# A nanobody against a Dabb family protein

The surface this nanobody covers is a helix, the loop that follows it, and the exposed edge of a β-strand, with greasy patches lying between charged side chains. It belongs to a Dabb family protein from Actinomycetes. Nothing here is measured experimentally: structures and binding effects alike are computational predictions.

Target: MFRHVVMFKLVETTTAVQKEALLAGLSRLPGQINQIRSFSVGLDARLAEGNFDVVVMVDFDTADDYVDYAAHPAHREFVTNCVLPVLATRSAVQYAFDR

Starting nanobody: QVQLVESGGGSVQAGGSLRLSCVASGDIDDNWIRGWFRQAPGKEREGVAALGPSEGFTYYADSVKGRFTVSLDNAKNTVYLQMNSLKPEDTALYYCAARPFERRGNTIRVDERYWGQGTQVTVSA

Backbone model:
Amino acid sequence: MFRHVVMFKLVETTTAVQKEALLAGLSRLPGQINQIRSFSVGLDARLAEGNFDVVVMVDFDTADDYVDYAAHPAHREFVTNCVLPVLATRSAVQYAFDR
Amino acid sequence: QVQLVESGGGSVQAGGSLRLSCVASGDIDDNWIRGWFRQAPGKEREGVAALGPSEGFTYYADSVKGRFTVSLDNAKNTVYLQMNSLKPEDTALYYCAARPFERRGNTIRVDERYWGQGTQVTVSA
């Protein structure tokens, strides 16, 4: 299996409407992109200074499935419409693991 | 536990129609993502149509748009695939899938799909 973990820090001017659009866009990806094996999203609890704002964890059968996911038109459209307008900083880690 | 049982497969000539049914049993929620996949001999399994997590959200593969319709009857826990204007290239083993979805305020979780055993669709020229 292959896991992709990404965190977003959002610009300070991000509105509640934009945050909801981000969550709604994320919630639709698993129905649009067949390569996603499992998927989770969380917003930061604000219990420590300096935390990122959003985490997304996506599991795939293979690294090639991640490559297909990243190139998928629905993922590109989601990134363009929902992520880039509010994105300050992005960090990611990816790794293979056994189930 | 969730179990999915497909029915309605069979043989039809090109231009014909079939309606697939998938009855779900067990602990399934209305906002789960329901859909259909297919696998032709020598090819990878591909997504055909999906519905959810919100009512009114549907997705179709480009190859079936305008010909296939996915729908859900929550009262019967049954998802349907209406297949019209069938072509020989639609010949495949068709699988029902149900995908756990949960949104709790600031969190979203989507788990691995449950799968049916499949139902064969054969379209002759």
């Amino acid at each position: 299996m292959f896991r992709h973990v990404v965190m977003f820090k959002l610009v300070e001017t991000t509105t509640a409407v934009q945050k909801e659009a981000l969550l709604a866009g994320l919630s639709r990806l698993p129905g649009q992109i067949n390569q996603i094996r499992s998927f989770s999203v969380g917003l930061d609890a604000r219990l420590a200074e300096g935390n990122f704002d959003v985490v997304v964890m996506v599991d795939f059968d293979t690294a090639d499935d991640y490559v297909d996911y990243a190139a998928h038109p629905a993922h590109r459209e989601f990134v363009t419409n929902c992520v880039l307008p509010v994105l300050a900083t992005r960090s990611a880690v990816q790794y293979a693991f056994d189930r | 536990q969730v179990q999915l049982v497909e029915s309605g497969g069979g043989s039809v000539q090109a231009g014909g129609s079939l309606r697939l049914s998938c009855v779900a049993s067990g602990d399934i929620d209305d906002n789960w993502i329901r859909g259909w996949f297919r696998q032709a001999p020598g090819k990878e399994r591909e997504g055909v149509a999906a519905l959810g997590p919100s009512e009114g959200f549907t997705y179709y593969a480009d190859s079936v748009k305008g010909r296939f319709t996915v729908s859900l009857d929550n009262a019967k826990n049954t998802v349907y695939l209406q297949m019209n204007s069938l072509k020989p290239e639609d010949t495949a083993l068709y699988y029902c899938a149900a995908r756990p979805f949960e949104r709790r305020g600031n969190t979203i979780r989507v788990d691995e799909r449950y799968w049916g055993q499949g139902t064969q669709v054969t379209v002759s020229a």

Numbering is sequential along each chain, with no antibody scheme. All replacements are in the binder, and each candidate is built on and compared with the current lead, initially the starting nanobody.

## F57→L + T107→P + I108→L + D111→L

Is any binding benefit predicted from this candidate? None. It is a severe liability, with no reliable pose. In the lead, CDR2's F57 rests on target R28, while CDR3's I108 pairs backbones with target V41. A proline next door may distort that pairing, though any of the four replacements could be responsible.

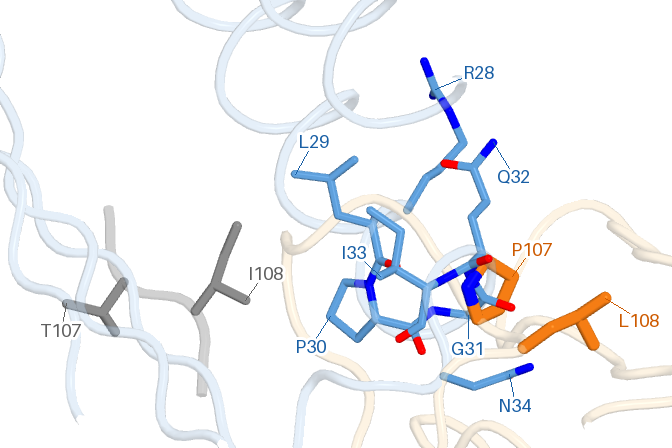
I108→L and T107→P laid onto the earlier pose near target R28 to N34, with old side chains gray, new ones orange and target residues blue. The close-ups each come from a single predicted structure, whose polar contacts are dashed; the text counts only contacts that most of the models share.

## Y59→F + F101→L + D111→E + R113→Q

Would you tag this variant better, worse or a tie? Far worse, by prediction, with no dependable placement. In the lead's CDR3, F101 lies against target S27 and R113 hydrogen-bonds to the backbone of target N34, while Y59 and D111 only graze the target. The cause stays unresolved.

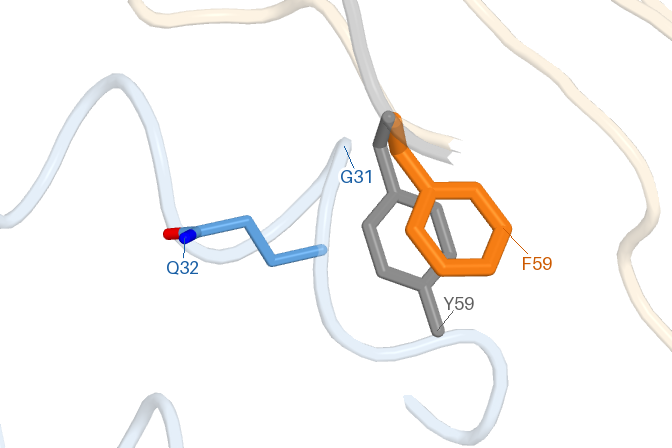
Y59→F laid onto the earlier pose beside target G31 and Q32.

## Y59→K + R103→Y + T107→I

Which way does predicted binding change here? Sharply downward, and the pose is uncertain. CDR3's R103 normally makes a salt bridge with target E20 and leans on target L23. Tyrosine cannot supply that charge, a plausible cost.

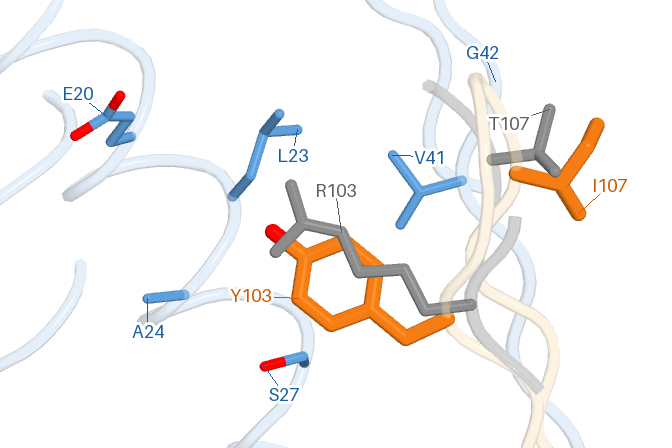
R103→Y and T107→I near target E20, L23, V41 and G42.

## I28→V + G52→F

Up, down or flat: what is the computed effect on binding? Essentially flat, so the lead stays. Position 28 in CDR1 makes no lasting contact with either side chain. In CDR2, the ring that replaces glycine only brushes target S27, apparently too little to matter.

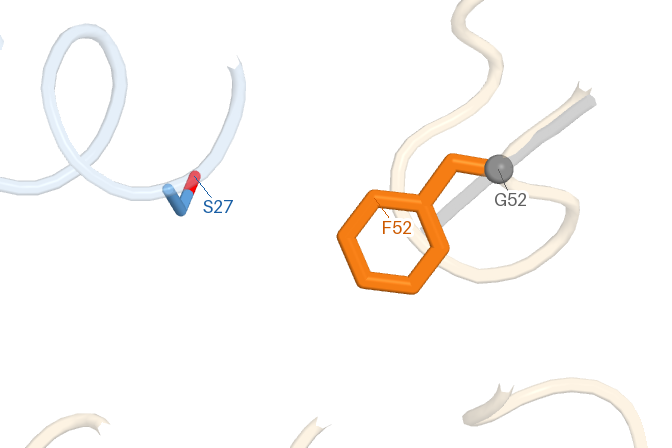
G52→F beside target S27.

## G52→F + Y59→W + P100→K + G105→L

Where do these replacements push predicted binding? Strongly upward, and all four enter the new lead. F52 now presses on target R28 and G31, and CDR2's W59 lies against target Q32, which tyrosine only grazed. In CDR3, K100 makes no lasting contact and L105 skims target L43.

Binder A50 gains contact with target G31 and binder E55 hydrogen-bonds to target S27, while binder I33 leaves target P30 and G31. The broad rings probably help CDR2 cover the helix, although G52→F brought no gain in its earlier pairing.

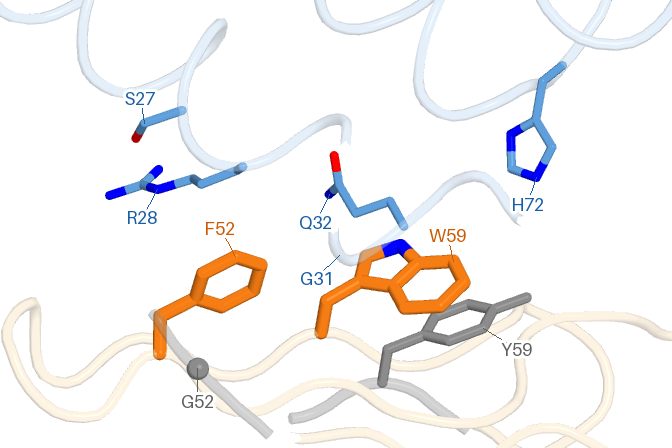
Y59→W and G52→F near target S27, R28, G31 and Q32.

## E55→D + W59→Y

Does this pair bring any predicted benefit? No, it is a liability. The shorter D55 keeps glutamate's salt bridge with target R28 but loses its hydrogen bond to target S27. Y59 still meets target Q32, with a smaller ring. Either change could explain the decline.

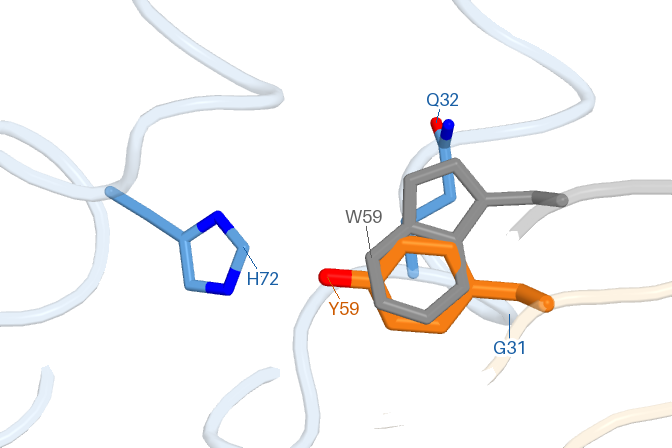
W59→Y near target G31, Q32 and H72.

## W59→L + L105→F + E112→D

Better, worse or a tie for this one? Much worse, in the model. L59 still touches target Q32, F105 skims target L43, and CDR3's D112 keeps the salt bridge to target R37 while adding a backbone bond. However, binder A50 loses target G31, and binder E55 loses target S27 and R28. Perhaps CDR2 sits less snugly without tryptophan.

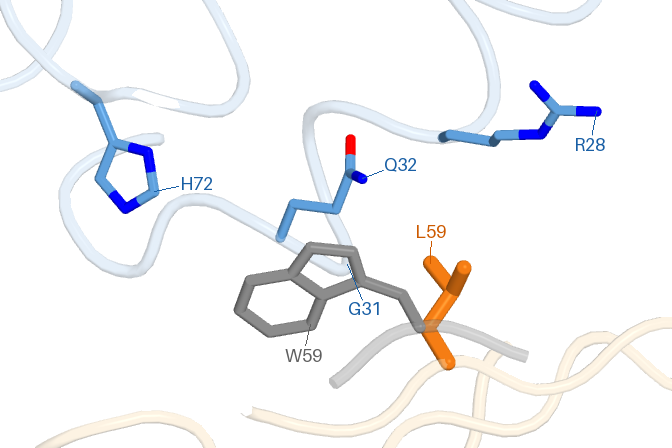
W59→L near target R28, G31 and Q32.

## E55→N + F57→L + V110→I

What direction does modelled binding take? Steeply downward, without a trustworthy pose. In the lead, E55 and F57 both engage target R28, and CDR3's V110 nestles against target P30 and F39, pairing backbones with the latter. Isoleucine's extra carbon might crowd that spot, but the CDR2 replacements are suspects too.

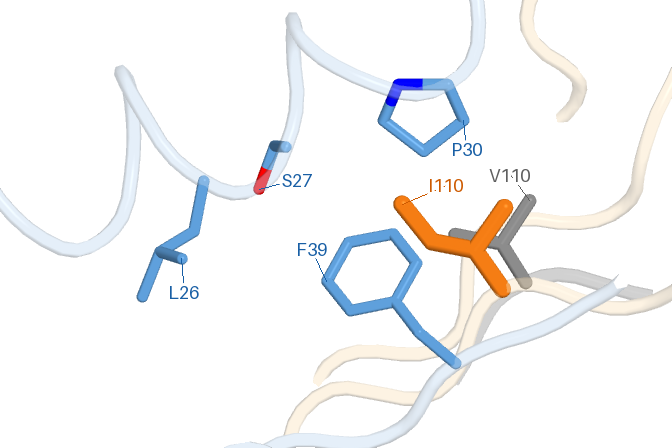
V110→I near target P30 and F39.

## W59→Y + R113→Y

Is the binding prediction up, down or flat? Far down, with no convincing pose. The lead's R113 hydrogen-bonds to the backbone of target P30, I33, N34 and I36. A rigid ring may fit that loop poorly, and the tryptophan on target Q32 is gone as well.

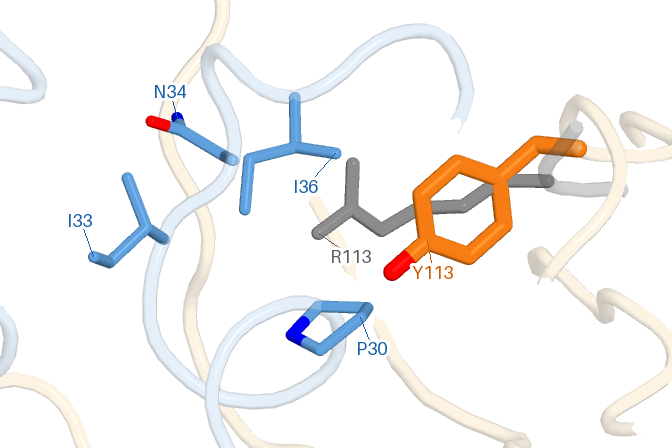
R113→Y near target P30, I33, N34 and I36.

## W59→Y + I108→L + R113→K

Which way do these three push expected binding? Far downward, and placement is unreliable. The replacements look conservative, but the lead's I108 fits against target L23, S27 and V41, and leucine branches differently and favors strands less. The changes at 59 and 113 prevent us from isolating that effect.

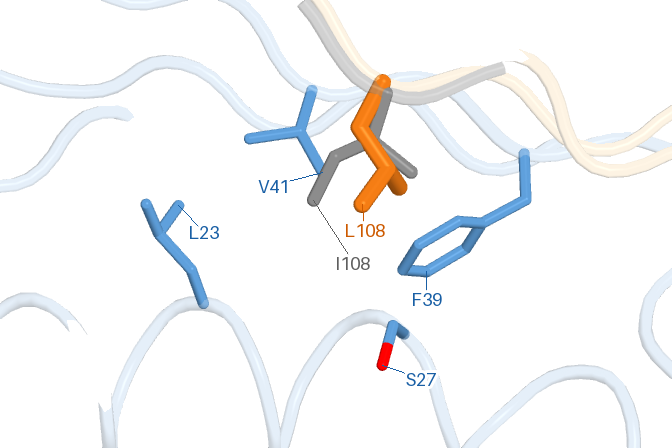
I108→L near target L23, S27, F39 and V41.

## N106→Y + I108→Y + R113→W

Does the model find any benefit here? None. It finds a heavy penalty and no secure pose. In the lead, N106 and I108 pair backbones with target L43 and V41. Bulky rings could keep CDR3 from lying along that strand.

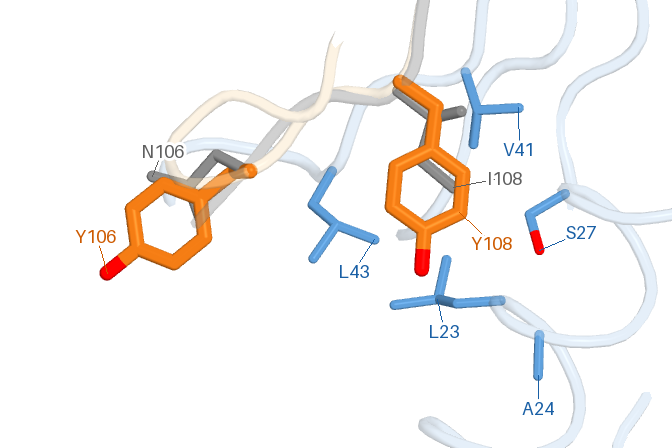
I108→Y and N106→Y near target L23, V41 and L43.

## F57→D + R113→N

Should we tag this pair better, worse or a tie? Better, by prediction, and it becomes the lead. D57 keeps the contact with target R28 and adds a salt bridge, the likely source of the gain. Binder E55 gives up its bonds to target S27 and R28 and sits near the like charge of target E20, while binder I108 leaves target S27.

N113 makes no lasting contact. Arginine's hydrogen bonds are therefore dispensable here, and their loss alone is a poor explanation for the earlier setbacks.

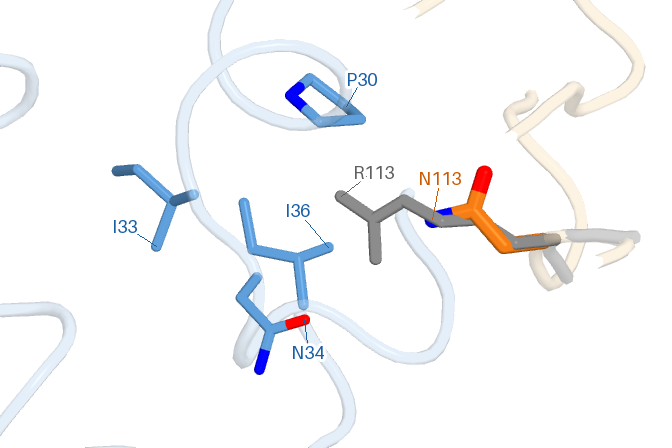
R113→N near target P30, I33, N34 and I36.

## D57→E + R103→N

In which direction does computed binding move? Far downward. E57 preserves the contact and salt bridge with target R28, but the short, neutral N103 loses both target E20 and L23. That points toward position 103 as the cause.

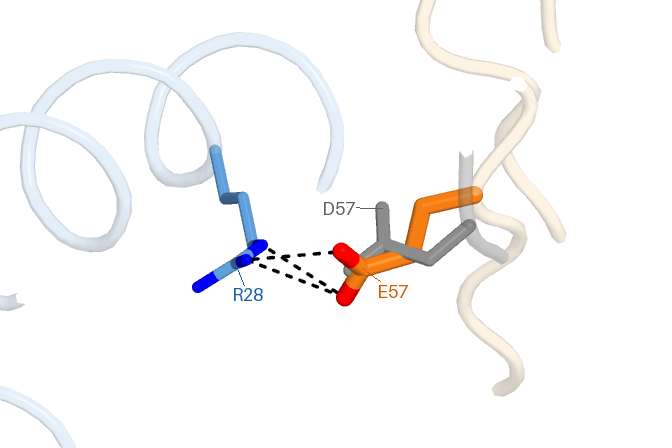
D57→E beside target R28.

## A50→S + N106→T + T107→V + I108→R

Up, down or flat for this candidate's predicted binding? Down a long way, with no credible pose. Arginine puts a charge where I108 meets the greasy target L23 and V41, and serine adds polarity where A50 touches target G31. Both are plausible costs, inseparable from the changes at 106 and 107.

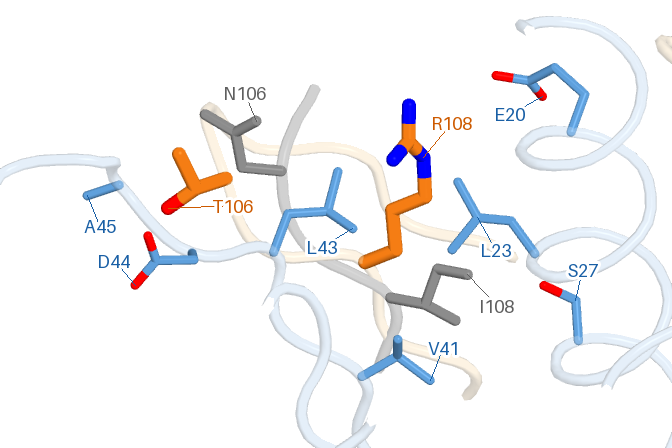
I108→R and N106→T near target L23, V41 and L43.

## F52→Y + E55→D + R99→Y + T107→V

Where does this set push modelled binding? Sharply downward. Y52 gains hydrogen bonds to target R28 and Q32, D55 forms a salt bridge with target R28, and V107 only grazes the strand. But CDR3's R99 bonds to the backbone of target P30, I36 and R37, and tyrosine keeps only P30. Binder R103 also slips off target L23, and binder E112 loses its salt bridge to the target's own R99. These losses seem to outweigh the gains.

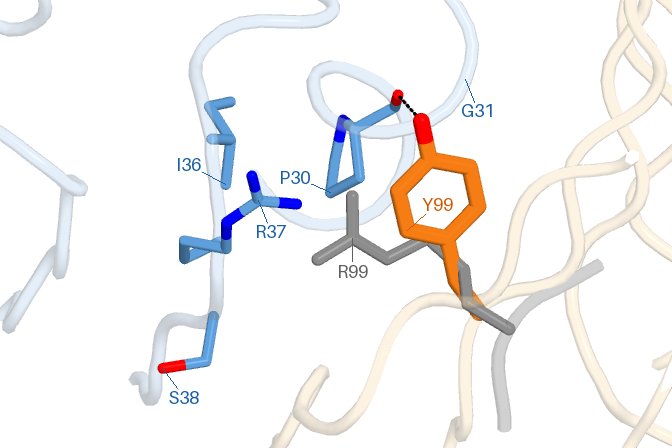
R99→Y near target P30, I36 and R37.

## F52→K + W59→Q + R99→D + N106→I

Can we expect any binding benefit from these four? None. The predicted harm is large and the pose unresolved. Both rings covering target R28, G31 and Q32 are gone, and aspartate cannot donate the hydrogen bonds that binder R99 gives the target backbone. Either loss could be decisive.

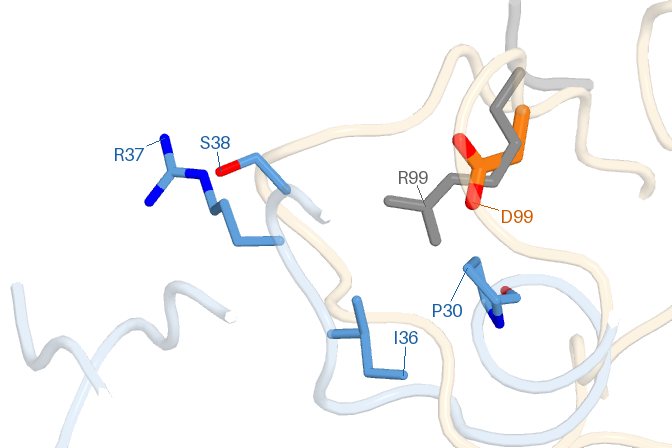
R99→D laid onto the earlier pose near target P30, I36 and R37.

## E55→L + F101→Y + N106→S

Better, worse or a tie? Better, the prediction says, and it takes the lead. L55 removes the like charge near target E20 and rests on target A24 and R28. Y101 keeps the ring against target S27 and adds a hydrogen bond to it, while S106 preserves the backbone bond to target L43. The first two look like the contributors, though neither is tested alone.

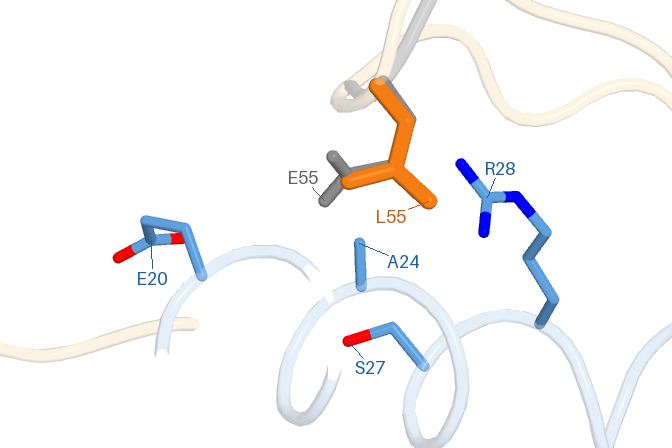
E55→L near target E20, A24, S27 and R28.

## What this target wants from a binder

That last candidate is the overall best, predicted to bind far better than the start, with a confidently modelled interface. It carries G52→F + E55→L + F57→D + Y59→W + P100→K + F101→Y + G105→L + N106→S + R113→N.

Final nanobody: QVQLVESGGGSVQAGGSLRLSCVASGDIDDNWIRGWFRQAPGKEREGVAALFPSLGDTWYADSVKGRFTVSLDNAKNTVYLQMNSLKPEDTALYYCAARKYERRLSTIRVDENYWGQGTQVTVSA

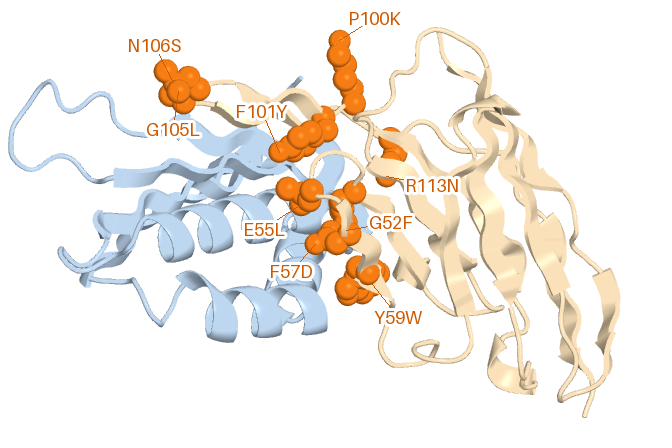
The final complex, target pale blue and binder pale orange, with side chains that differ from the start as orange spheres.

The predictions favor a CDR3 that pairs backbones with the target strand through positions 106, 108 and 110, with a small polar residue at 106 and the branched, greasy I108 and V110. Around it, they favor binder R99 donating hydrogen bonds to the target backbone, binder R103 pairing with target E20, and binder E112 with target R37.

Along the target helix, they favor aromatic rings at binder 52, 59 and 101, leucine at 55, and an acid at 57 facing target R28. Position 113 needs no lasting contact.

They disfavor bulk or charge at 108, losing arginine at 99 or 103, shrinking W59, and probably an acid near target E20. Every candidate combines several replacements, so these preferences remain inferences.